Nanobody design against a FUR-family transcriptional regulator from Leucobacter

The target was a transcriptional regulator of the FUR family from the bacterium Leucobacter. Proteins of this family are typically metal-responsive and control genes by binding DNA. The binder was a single-domain antibody (nanobody, VHH) of 112 residues. Both chains are numbered sequentially from their first residue, so binder numbers do not follow an antibody scheme.

Target sequence: MAEGYGVPARRIREAGLRVTAARVRVWEALHATPHSSVSELALCLGASGPQASLQTLHNAVNDLTRAGLLRRVELPGSAVARYETRVGDAHHHLQCTRCGHVVDVDCAHVTGACLDGDIAGLGVVSSVEVVFRGLCAECAEELA

Starting binder sequence: EVQLVESGGGLVQAGGSLRLSCVASGIGIRGLFLAWYRQPPGNERDWVATIHGEIIAYADSVKGRFTVSRDNAKNTLYLQMNSLEPEDTATYYCWDVRRDIWGQGTLVTVSS

Computed backbone of the complex, before any changes:
């Protein structure tokens, strides 16, 4: 199935949400530049128009997240949550300590017994998140 | 240390054009979340434009007249300003949004 301009509207509708310009614009902005906070979205979408207010953006992000169309990402040292459209898989993140970029890390690149969710009867695991902290490829090349 | 240095400001007549530069040092500009702001005399800083990844956004007051671009080889962010108006008179700043680093600013004066 092709992932085109009309796909966010269809996905939003299929998730039980009314399609609004704000919801479509937020999804498209996060698709193009993942791992953005709401305040960063405001800068990317501009200060004008009916969907420019921070409250409208917060509401759209929350509705889309609750509907399963966005994933909320919380990173160490960040006071704000970030969001992405990549959902439904077990990927993780690298936070670049030099430039602040956040890079997706596929589950195949992450190994270790702690990642299978078996915590020896201490409870029932519902999710596992791994955050790597270091240098993205570009910053590593610049310092090499 | 990471620094941003703006240049290219000056005096220009209404209807004219200027191109501002923001040169980064200490970090590569590719992929950075960057913005242009301006501070008119006696006023607070106003957002002008944003570039983040493939997204470029402009304030309504500058749409169609200003263009943001970057040149990774020169490690420089540009603001091309066309059809300048006296209301565009301001000190222009570039900002690394995620690192919260500002340049020193470059003054643009548009005379009528």
């Amino acid at each position: 199935m092709a992932e085109g301009y009309g796909v966010p509207a269809r996905r939003i509708r299929e998730a039980g949400l009314r399609v609004t310009a704000a919801r479509v614009r937020v999804w498209e902005a996060l698709h193009a530049t993942p791992h953005s906070s709401v305040s960063e979205l405001a800068l990317c979408l501009g200060a004008s128009g009916p969907q420019a207010s921070l409250q409208t953006l917060h509401n759209a992000v929350n509705d889309l997240t609750r509907a399963g169309l966005l994933r909320r990402v919380e990173l160490p040292g960040s006071a704000v949550a970030r969001y992405e459209t990549r959902v439904g898989d077990a990927h993780h993140h690298l936070q670049c300590t030099r430039c602040g970029h956040v890079v997706d890390v596929d589950c195949a690149h992450v190994t270790g017994a702690c990642l299978d969710g078996d915590i020896a009867g201490l409870g029932v695991v519902s999710s596992v998140e791994v955050v790597f902290r270091g240098l993205c490829a570009e910053c590593a090349e610049e310092l090499a | 240390e990471v620094q941003l240095v703006e240049s290219g400001g000056g005096l220009v007549q209404a209807g004219g054009s200027l191109r501002l530069s923001c040169v980064a040092s200490g970090i590569g500009i590719r992929g950075l979340f960057l913005a242009w702001y301006r501070q008119p005399p006696g006023n607070e800083r106003d957002w002008v434009a944003t570039i983040h990844g493939e997204i470029i956004a402009y304030a309504d007051s500058v749409k169609g007249r200003f263009t943001v671009s970057r040149d990774n080889a020169k490690n420089t962010l540009y603001l091309q300003m066309n059809s300048l108006e006296p209301e565009d008179t301001a000190t222009y700043y570039c900002w690394d949004v995620r690192r919260d680093i500002w340049g020193q600013g470059t003054l643009v004066t548009v005379s009528s």

The complexes and the verdicts on binding described here were all computed by structure prediction; none was measured in a laboratory.

The site on the target combined three kinds of surface. A shallow, mostly nonpolar patch was formed by A29, A32, T33, L43 and C44. Acidic side chains stood at E40, E138 and E142. A further stretch ran through R98 and C99. In the starting design, binder I55 (CDR2) packed into the nonpolar patch, and the side chain of binder T50 (CDR2) hydrogen-bonded to the backbone of target L43. Binder F33 (CDR1) lay on target E40, L43 and C44. Two binder arginines paired with acids: R30 (CDR1) with target E138, and R98 (CDR3) with target E40. Both chains have an R98, so the chain is stated each time.

Trial 1. The mutations were R30->I/T50->L, in CDR1 and CDR2 of the binder. Their combined effect is predicted to be strongly damaging, and the working design was kept. R30 had formed a salt bridge with target E138, while T50 had bonded to the backbone of target L43 and packed on L43 and C44. With both replaced, the model no longer placed the binder with confidence. Neither isoleucine nor leucine has a polar side-chain group to renew those bonds, which may have contributed, though the pair cannot be separated.

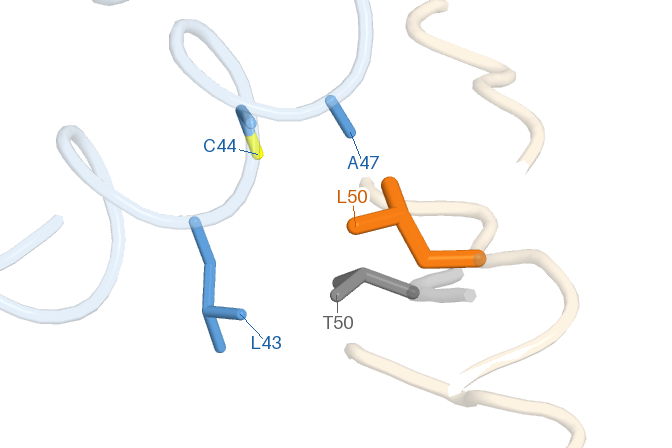
Close-up of T50->L, with the old side chain in gray, the new one in orange and target residues L43, C44 and A47 in blue. In every panel, a dashed line is a polar contact in that particular model; the text follows the consensus of the predictions, so the two can differ.

Trial 2. R30->L/I55->R/R99->V changed one residue in each CDR. The predicted effect is strongly negative, so none of the three was carried forward. I55 had packed on target A29, A32, T33 and C44, R30 had paired with target E138, and the side chain of R99 had bonded to the backbone of target R98. No reliable docking was predicted for the variant. A likely contributor is R55, since a charged side chain is poorly suited to a small, largely nonpolar patch.

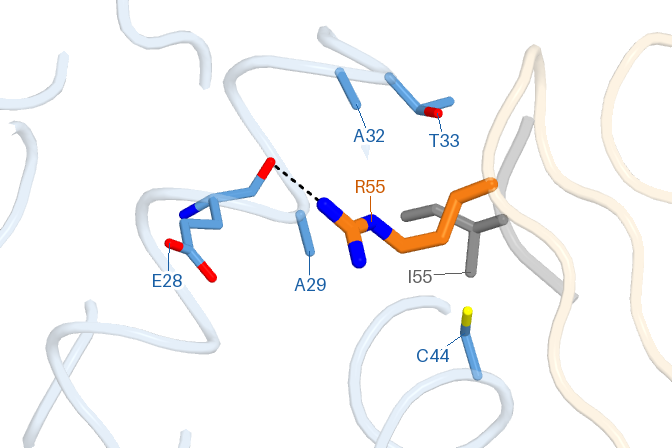
Close-up of I55->R beside target residues E28, A29, A32, T33 and C44.

Trial 3. F33->Y/R99->Q paired a CDR1 mutation with one in CDR3. Together they are expected to reduce affinity greatly, and the working design stood. F33 had rested on target E40, L43 and C44, and R99 had reached the backbone of target R98. The variant gave no dependable placement, so its new contacts cannot be read. Tyrosine adds a hydroxyl to the ring and glutamine removes a charge, but the earlier contacts do not explain so large a drop.

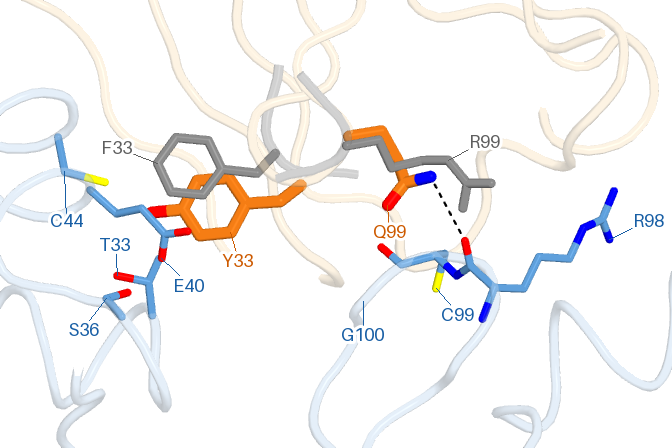
Close-up of F33->Y and R99->Q, with target residues T33, S36, E40, C44, R98, C99 and G100.

Trial 4. The mutations were G28->R in CDR1 and R99->L in CDR3. The pair is predicted to be advantageous, and both entered the working design. G28 had offered only its backbone, bonded to target E142. R28 kept that bond and added packing and a salt bridge with the same glutamate. L99 gave up the bond to the backbone of target R98 and packed on target C99 instead. Some CDR2 packing on target A29 and C44 was lost. The attraction between R28 and the acidic E142 plausibly helped, but the two mutations were not tested apart.

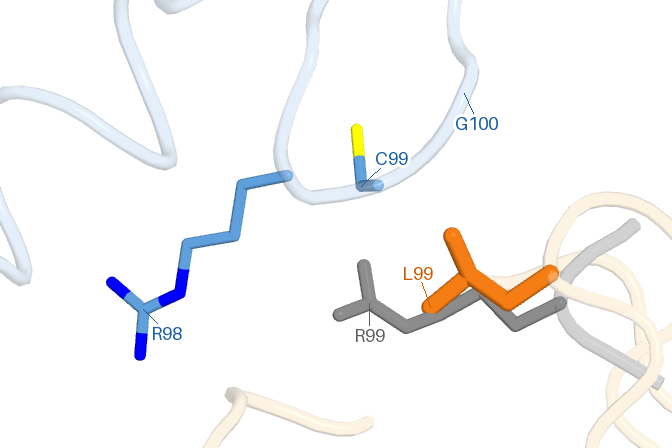
Close-up of R99->L, with target residues R98, C99 and G100.

Trial 5. T50->F/R98->W placed a large aromatic residue in CDR2 and another in CDR3. The predicted effect is strongly negative, and the working design was unchanged. Binder R98 had held target E40 through a salt bridge and bonded to the backbone of target H35, despite lying close to the like-charged target R82. T50 had bonded to the backbone of target L43. With the two aromatics, the predicted docking became unreliable. Tryptophan carries no charge and cannot replace the salt bridge to E40, a probable part of the loss.

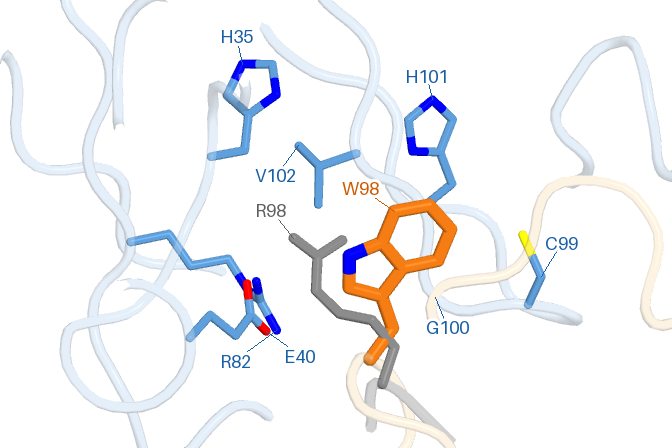
Close-up of R98->W, with target residues H35, E40, R82, C99, G100, H101 and V102.

Trial 6. Three neighbouring CDR1 residues changed at once: G31->H/L32->S/F33->P. The set is expected to enhance affinity, and all three were carried forward. G31 had made no steady contact, whereas H31 packed on target H101. L32 had only grazed target C99, and S32 touched nothing steadily. P33 kept the packing on target E40 but gave up L43 and C44. Elsewhere, R28 and R30 packed on target E138 and H52 bonded to target S36, while binder R98 lost its bond to the backbone of H35. The new histidine contact may have offset the smaller footprint at position 33, though no single mutation can be credited.

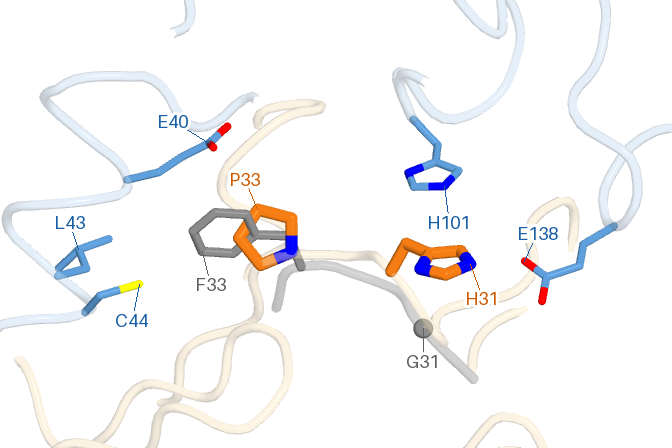
Close-up of G31->H and F33->P, with target residues E40, L43, C44, H101 and E138.

Trial 7. I55->L/L99->V exchanged one nonpolar side chain for another in CDR2 and in CDR3. The pair is predicted to be tolerated, with essentially no change, and the working design kept I55 and L99. L55 packed on the same target residues as before, A29, A32, T33 and C44, and V99 still packed on target C99. The similar size and nonpolar character of the old and new side chains probably account for the neutral result.

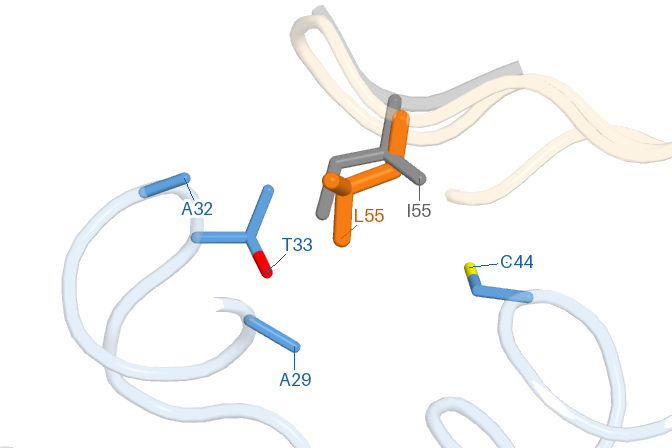
Close-up of I55->L in the patch formed by target residues A29, A32, T33 and C44.

Trial 8. The mutations were E54->K in CDR2 and R98->N in CDR3. They are predicted to be strongly damaging, and neither was kept. E54 had made no steady contact, while the backbone of K54 bonded to target T33. N98 still hydrogen-bonded to target E40 and packed on it, but the salt bridge was gone, as was the packing on target R82 and G100. Asparagine is shorter than arginine and uncharged, so its weaker hold on E40 is a reasonable suspect. The lysine may also have played a part.

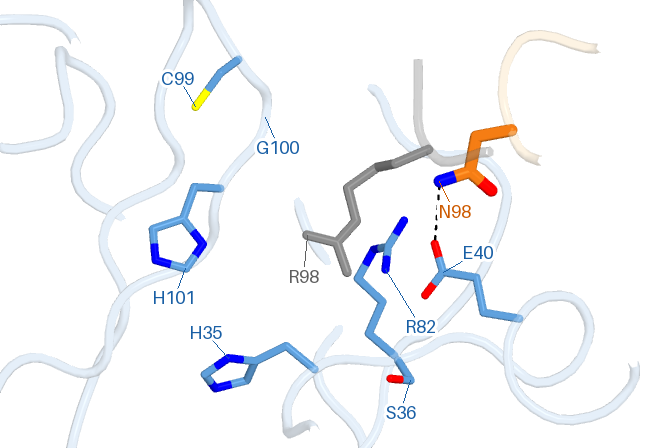
Close-up of R98->N, with target residues H35, S36, E40, R82, C99, G100 and H101.

Trial 9. T50->I/A57->M/L99->T altered two CDR2 residues and one in CDR3. The predicted effect is negative and large, so the working design remained as it was. T50 had packed on target L43, A57 had lightly touched L43, C44 and G46, and L99 had packed on C99. The mutated binder could not be placed convincingly. Isoleucine and methionine are bulkier than the residues they replaced and may have crowded this close-fitting stretch, although the threonine at position 99 cannot be excluded as a cause.

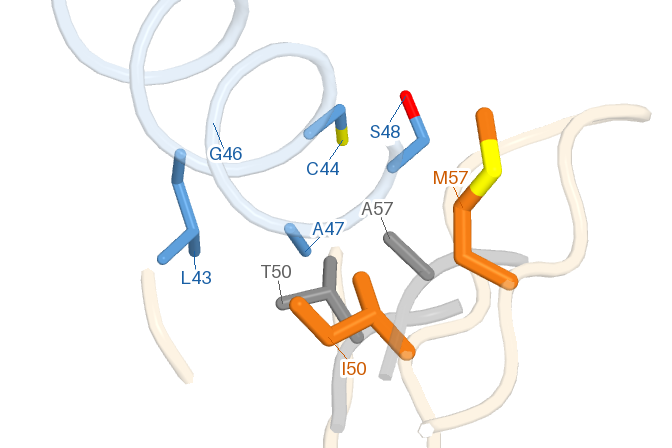
Close-up of T50->I and A57->M, with target residues L43, C44, G46, A47 and S48.

Trial 10. G26->A/I27->V/T50->Q combined two small CDR1 changes with one in CDR2. Together they are expected to reduce affinity sharply, and all were dropped. The backbone of G26 had bonded to target R98, I27 had packed on target C99, and T50 had packed on target L43. No trustworthy placement emerged for the variant. Glutamine is larger than threonine and may have fitted poorly against L43, but the trial does not isolate it.

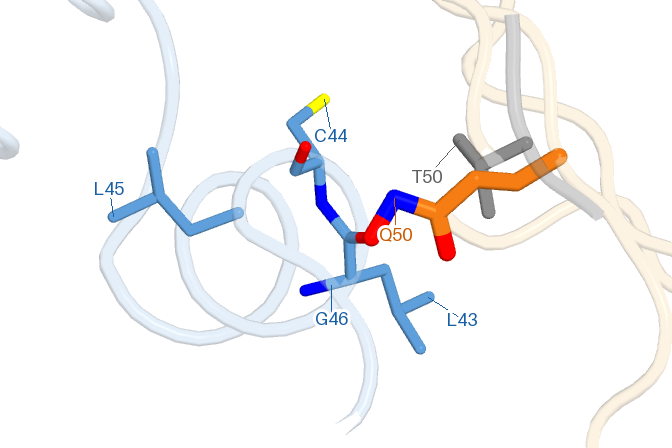
Close-up of T50->Q, with target residues L43, C44, L45 and G46.

Trial 11. The mutations were T50->M/G53->D in CDR2 and R98->S in CDR3. This set is predicted to be strongly damaging, and the working design was retained. Binder R98 had paired with target E40 and packed on target R82 and G100. T50 had packed on L43, and G53 had only brushed T33. The model found no settled docking for the variant. Serine is short and uncharged, so it could not have replaced the salt bridge to E40, which probably contributed.

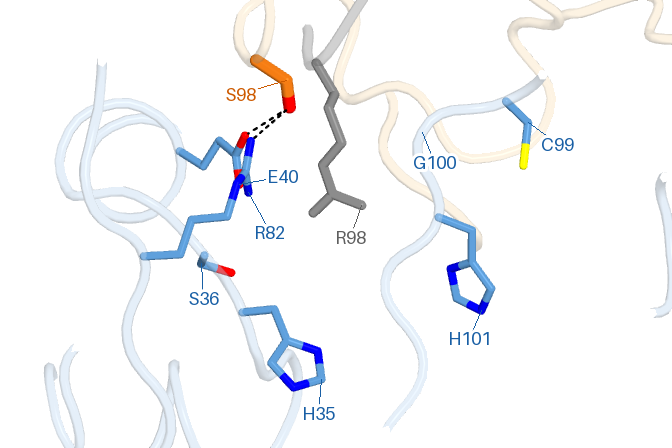
Close-up of R98->S, with target residues H35, S36, E40, R82, C99, G100 and H101.

Trial 12. I27->T/R30->T put a threonine at two CDR1 positions. The predicted effect is positive, and both mutations joined the working design. I27 had packed on target C99, while T27 made only light contact with R98, C99 and C139. T30 still packed on target E138 but could not keep the salt bridge. The backbone bond from G26 to target R98 also disappeared. In return, R28 packed on target C139, and the side chain of binder R98 again bonded to the backbone of H35. That recovered bond may have helped, but the contacts do not fully explain the gain.

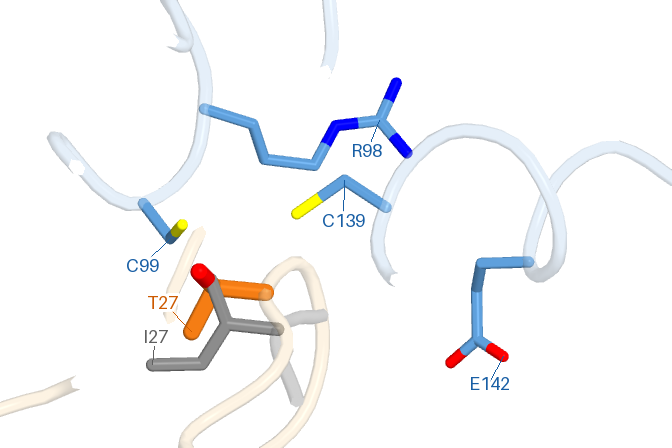
Close-up of I27->T, with target residues R98, C99, C139 and E142.

Trial 13. H31->S/I55->D joined a CDR1 mutation to one in CDR2. The pair is predicted to be strongly damaging, and H31 and I55 stayed. H31 had packed on target H101 and E138 and hydrogen-bonded to E138, while I55 had filled the patch of A29, A32, T33 and C44. The variant's placement could not be trusted. A negative charge at position 55 probably suits that mostly nonpolar patch badly, and the loss of the histidine may have added to the harm.

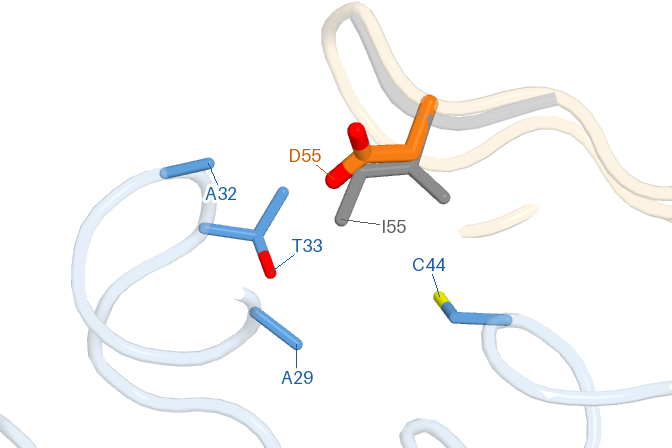
Close-up of I55->D, laid onto the earlier design's pose, with target residues A29, A32, T33 and C44.

Trial 14. A59->W/L99->D changed one residue in CDR2 and one in CDR3. They are expected to reduce affinity by a wide margin, and neither was adopted. A59 had barely met target A47, and W59 met nothing steadily. L99 had packed on target C99, a contact D99 did not keep. R28 also lost C139 and T30 lost E138, while H31 gained packing on C99. The charged, shorter aspartate is a poor substitute for leucine in nonpolar packing, which may explain part of the drop.

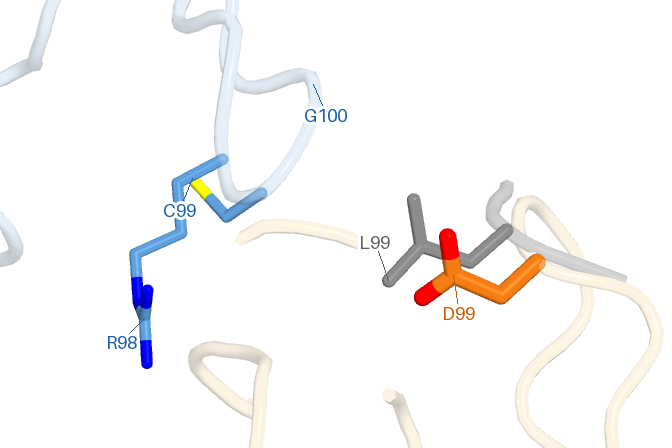
Close-up of L99->D, with target residues R98, C99 and G100.

Trial 15. The mutations were P33->M in CDR1 and A57->L in CDR2. Their predicted effect is strongly negative, and the working design was kept. Both new side chains gained contacts: M33 packed on target E40 and L43, and L57 on C44 and A47. Yet T50 lost its packing on L43, and I55 lost A29 and C44. The bulkier L57 may have pushed its CDR2 neighbours out of place, though M33 could have shared in this.

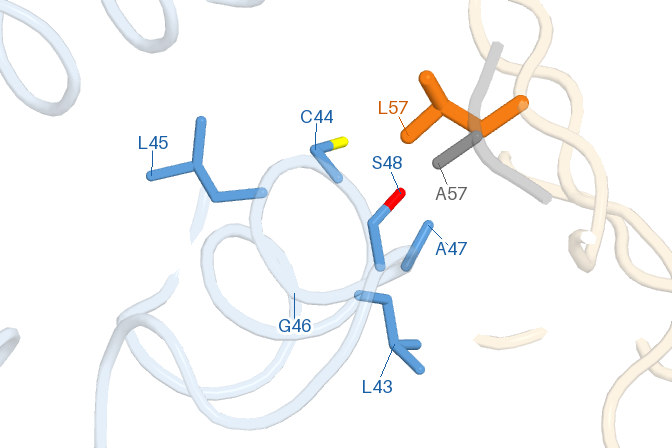
Close-up of A57->L, with target residues L43, C44, L45, G46, A47 and S48.

Trial 16. I56->Q/W95->D/L99->R spanned CDR2 and CDR3. The set is predicted to be strongly damaging, and none of it was carried forward. Position 56 made no steady contact before or after. W95 had lightly touched target L43, and D95 did not. R99 bonded to the backbone of target R98 but no longer packed on C99. R28 and T30 gained polar contacts with E138, and these did not rescue the prediction. The lost nonpolar packing at position 99 may have mattered, but the three changes cannot be untangled.

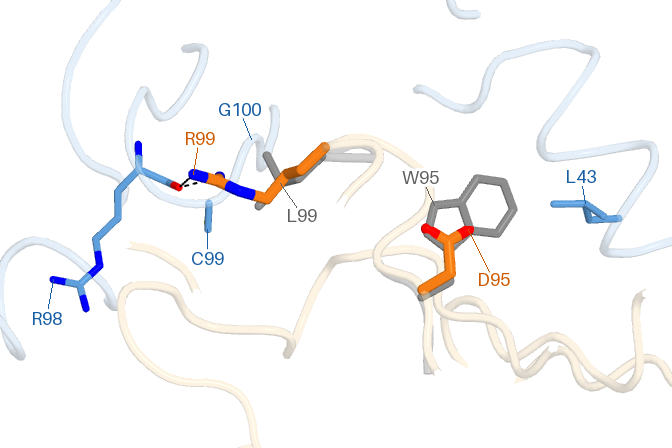
Close-up of W95->D and L99->R, with target residues L43, R98, C99 and G100.

Trial 17. T30->R/G53->Y/I55->F enlarged three side chains in CDR1 and CDR2. Together they are expected to reduce affinity, a plain loss but not an extreme one, and the working design was unchanged. R30 formed a salt bridge with target E138, Y53 packed on T33, and F55 covered the usual patch plus L45. Against these gains, H31 lost its bond to E138 and H52 lost its bond to S36. The added bulk may have disturbed those finer contacts.

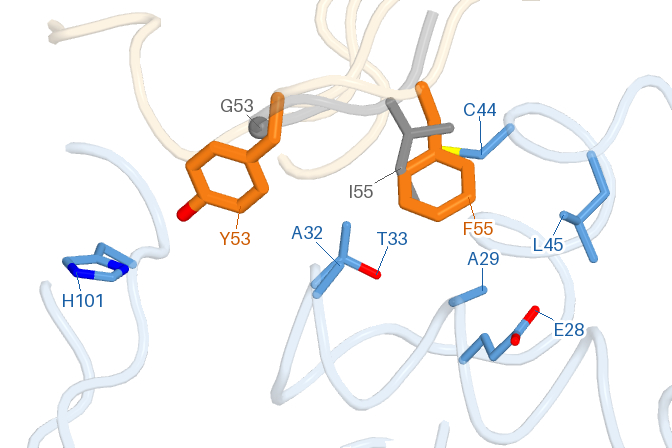
Close-up of G53->Y and I55->F, with target residues E28, A29, A32, T33, C44, L45 and H101.

Trial 18. P33->L/L99->I made one nonpolar exchange in CDR1 and one in CDR3. The predicted effect is negative, and clearly so, which left the working design in place. L33 still packed on target E40 and I99 on target C99. The backbone of G26 regained its bond to target R98, and T27 packed there too, but H52 lost its bond to S36. That lost bond may be part of the answer; the direct contacts at the two mutated positions do not explain the decline.

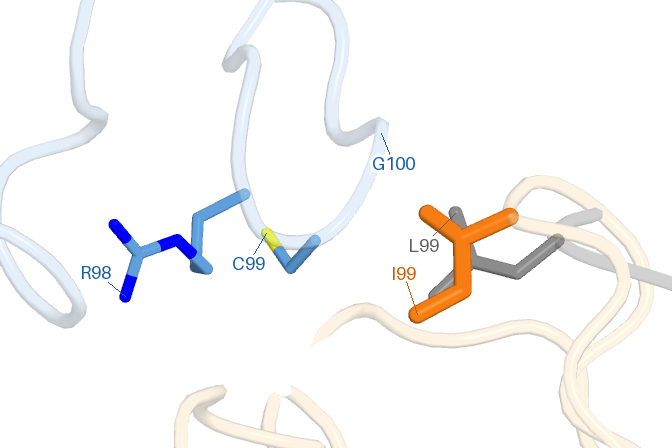
Close-up of L99->I, with target residues R98, C99 and G100.

The best design overall was therefore the one standing after trial 12. It carried I27->T, G28->R, R30->T, G31->H, L32->S, F33->P and R99->L, and it is predicted to bind far better than the starting design.

Final binder sequence: EVQLVESGGGLVQAGGSLRLSCVASGTRITHSPLAWYRQPPGNERDWVATIHGEIIAYADSVKGRFTVSRDNAKNTLYLQMNSLEPEDTATYYCWDVRLDIWGQGTLVTVSS

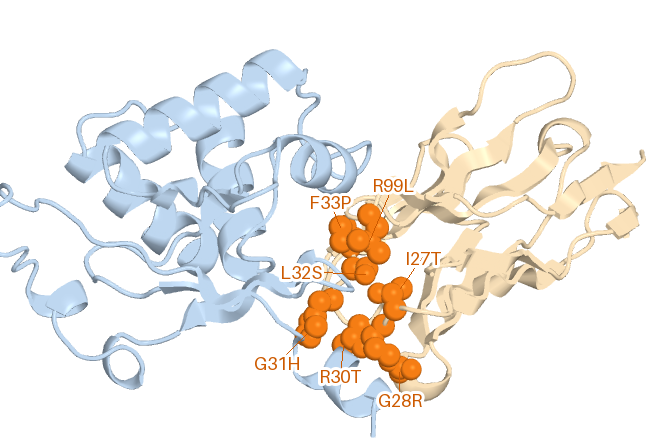
The whole final complex, with the target in pale blue, the binder in pale orange and the side chains that differ from the start as orange spheres.

What this target wants from a binder, as far as the predictions favor one answer, is a good match at a few positions. In CDR2, position 55 sits on target A29, A32, T33 and C44 and favors a medium-sized nonpolar side chain. Isoleucine and leucine looked interchangeable, sets carrying arginine or aspartate there fell sharply, and a set with phenylalanine also lost ground. Position 50, against target L43, is best left as threonine: every set that replaced it, always with something larger, did much worse. Position 57 favors small alanine, since both sets with a bulkier residue failed badly.

In CDR3, the predictions favor arginine at position 98, where it pairs with target E40 and can reach the backbone of H35. Tryptophan, asparagine and serine all appeared in strongly damaging sets. Position 99 favors nonpolar packing on target C99. Leucine served well and valine matched it in the later design, while sets with polar or charged replacements for that leucine fared much worse.

In CDR1, the favored pattern is arginine at 28 facing target E142, threonine at 30 beside E138, histidine at 31 near H101 and E138, and proline at 33 against E40. The salt bridge from position 30 proved dispensable in this setting. Most of these mutations were tested in groups, so their separate worth remains uncertain. The advice is to avoid charge in the nonpolar patch and extra bulk at positions 50 and 57, and not to assume that more contacts mean a better predicted binder.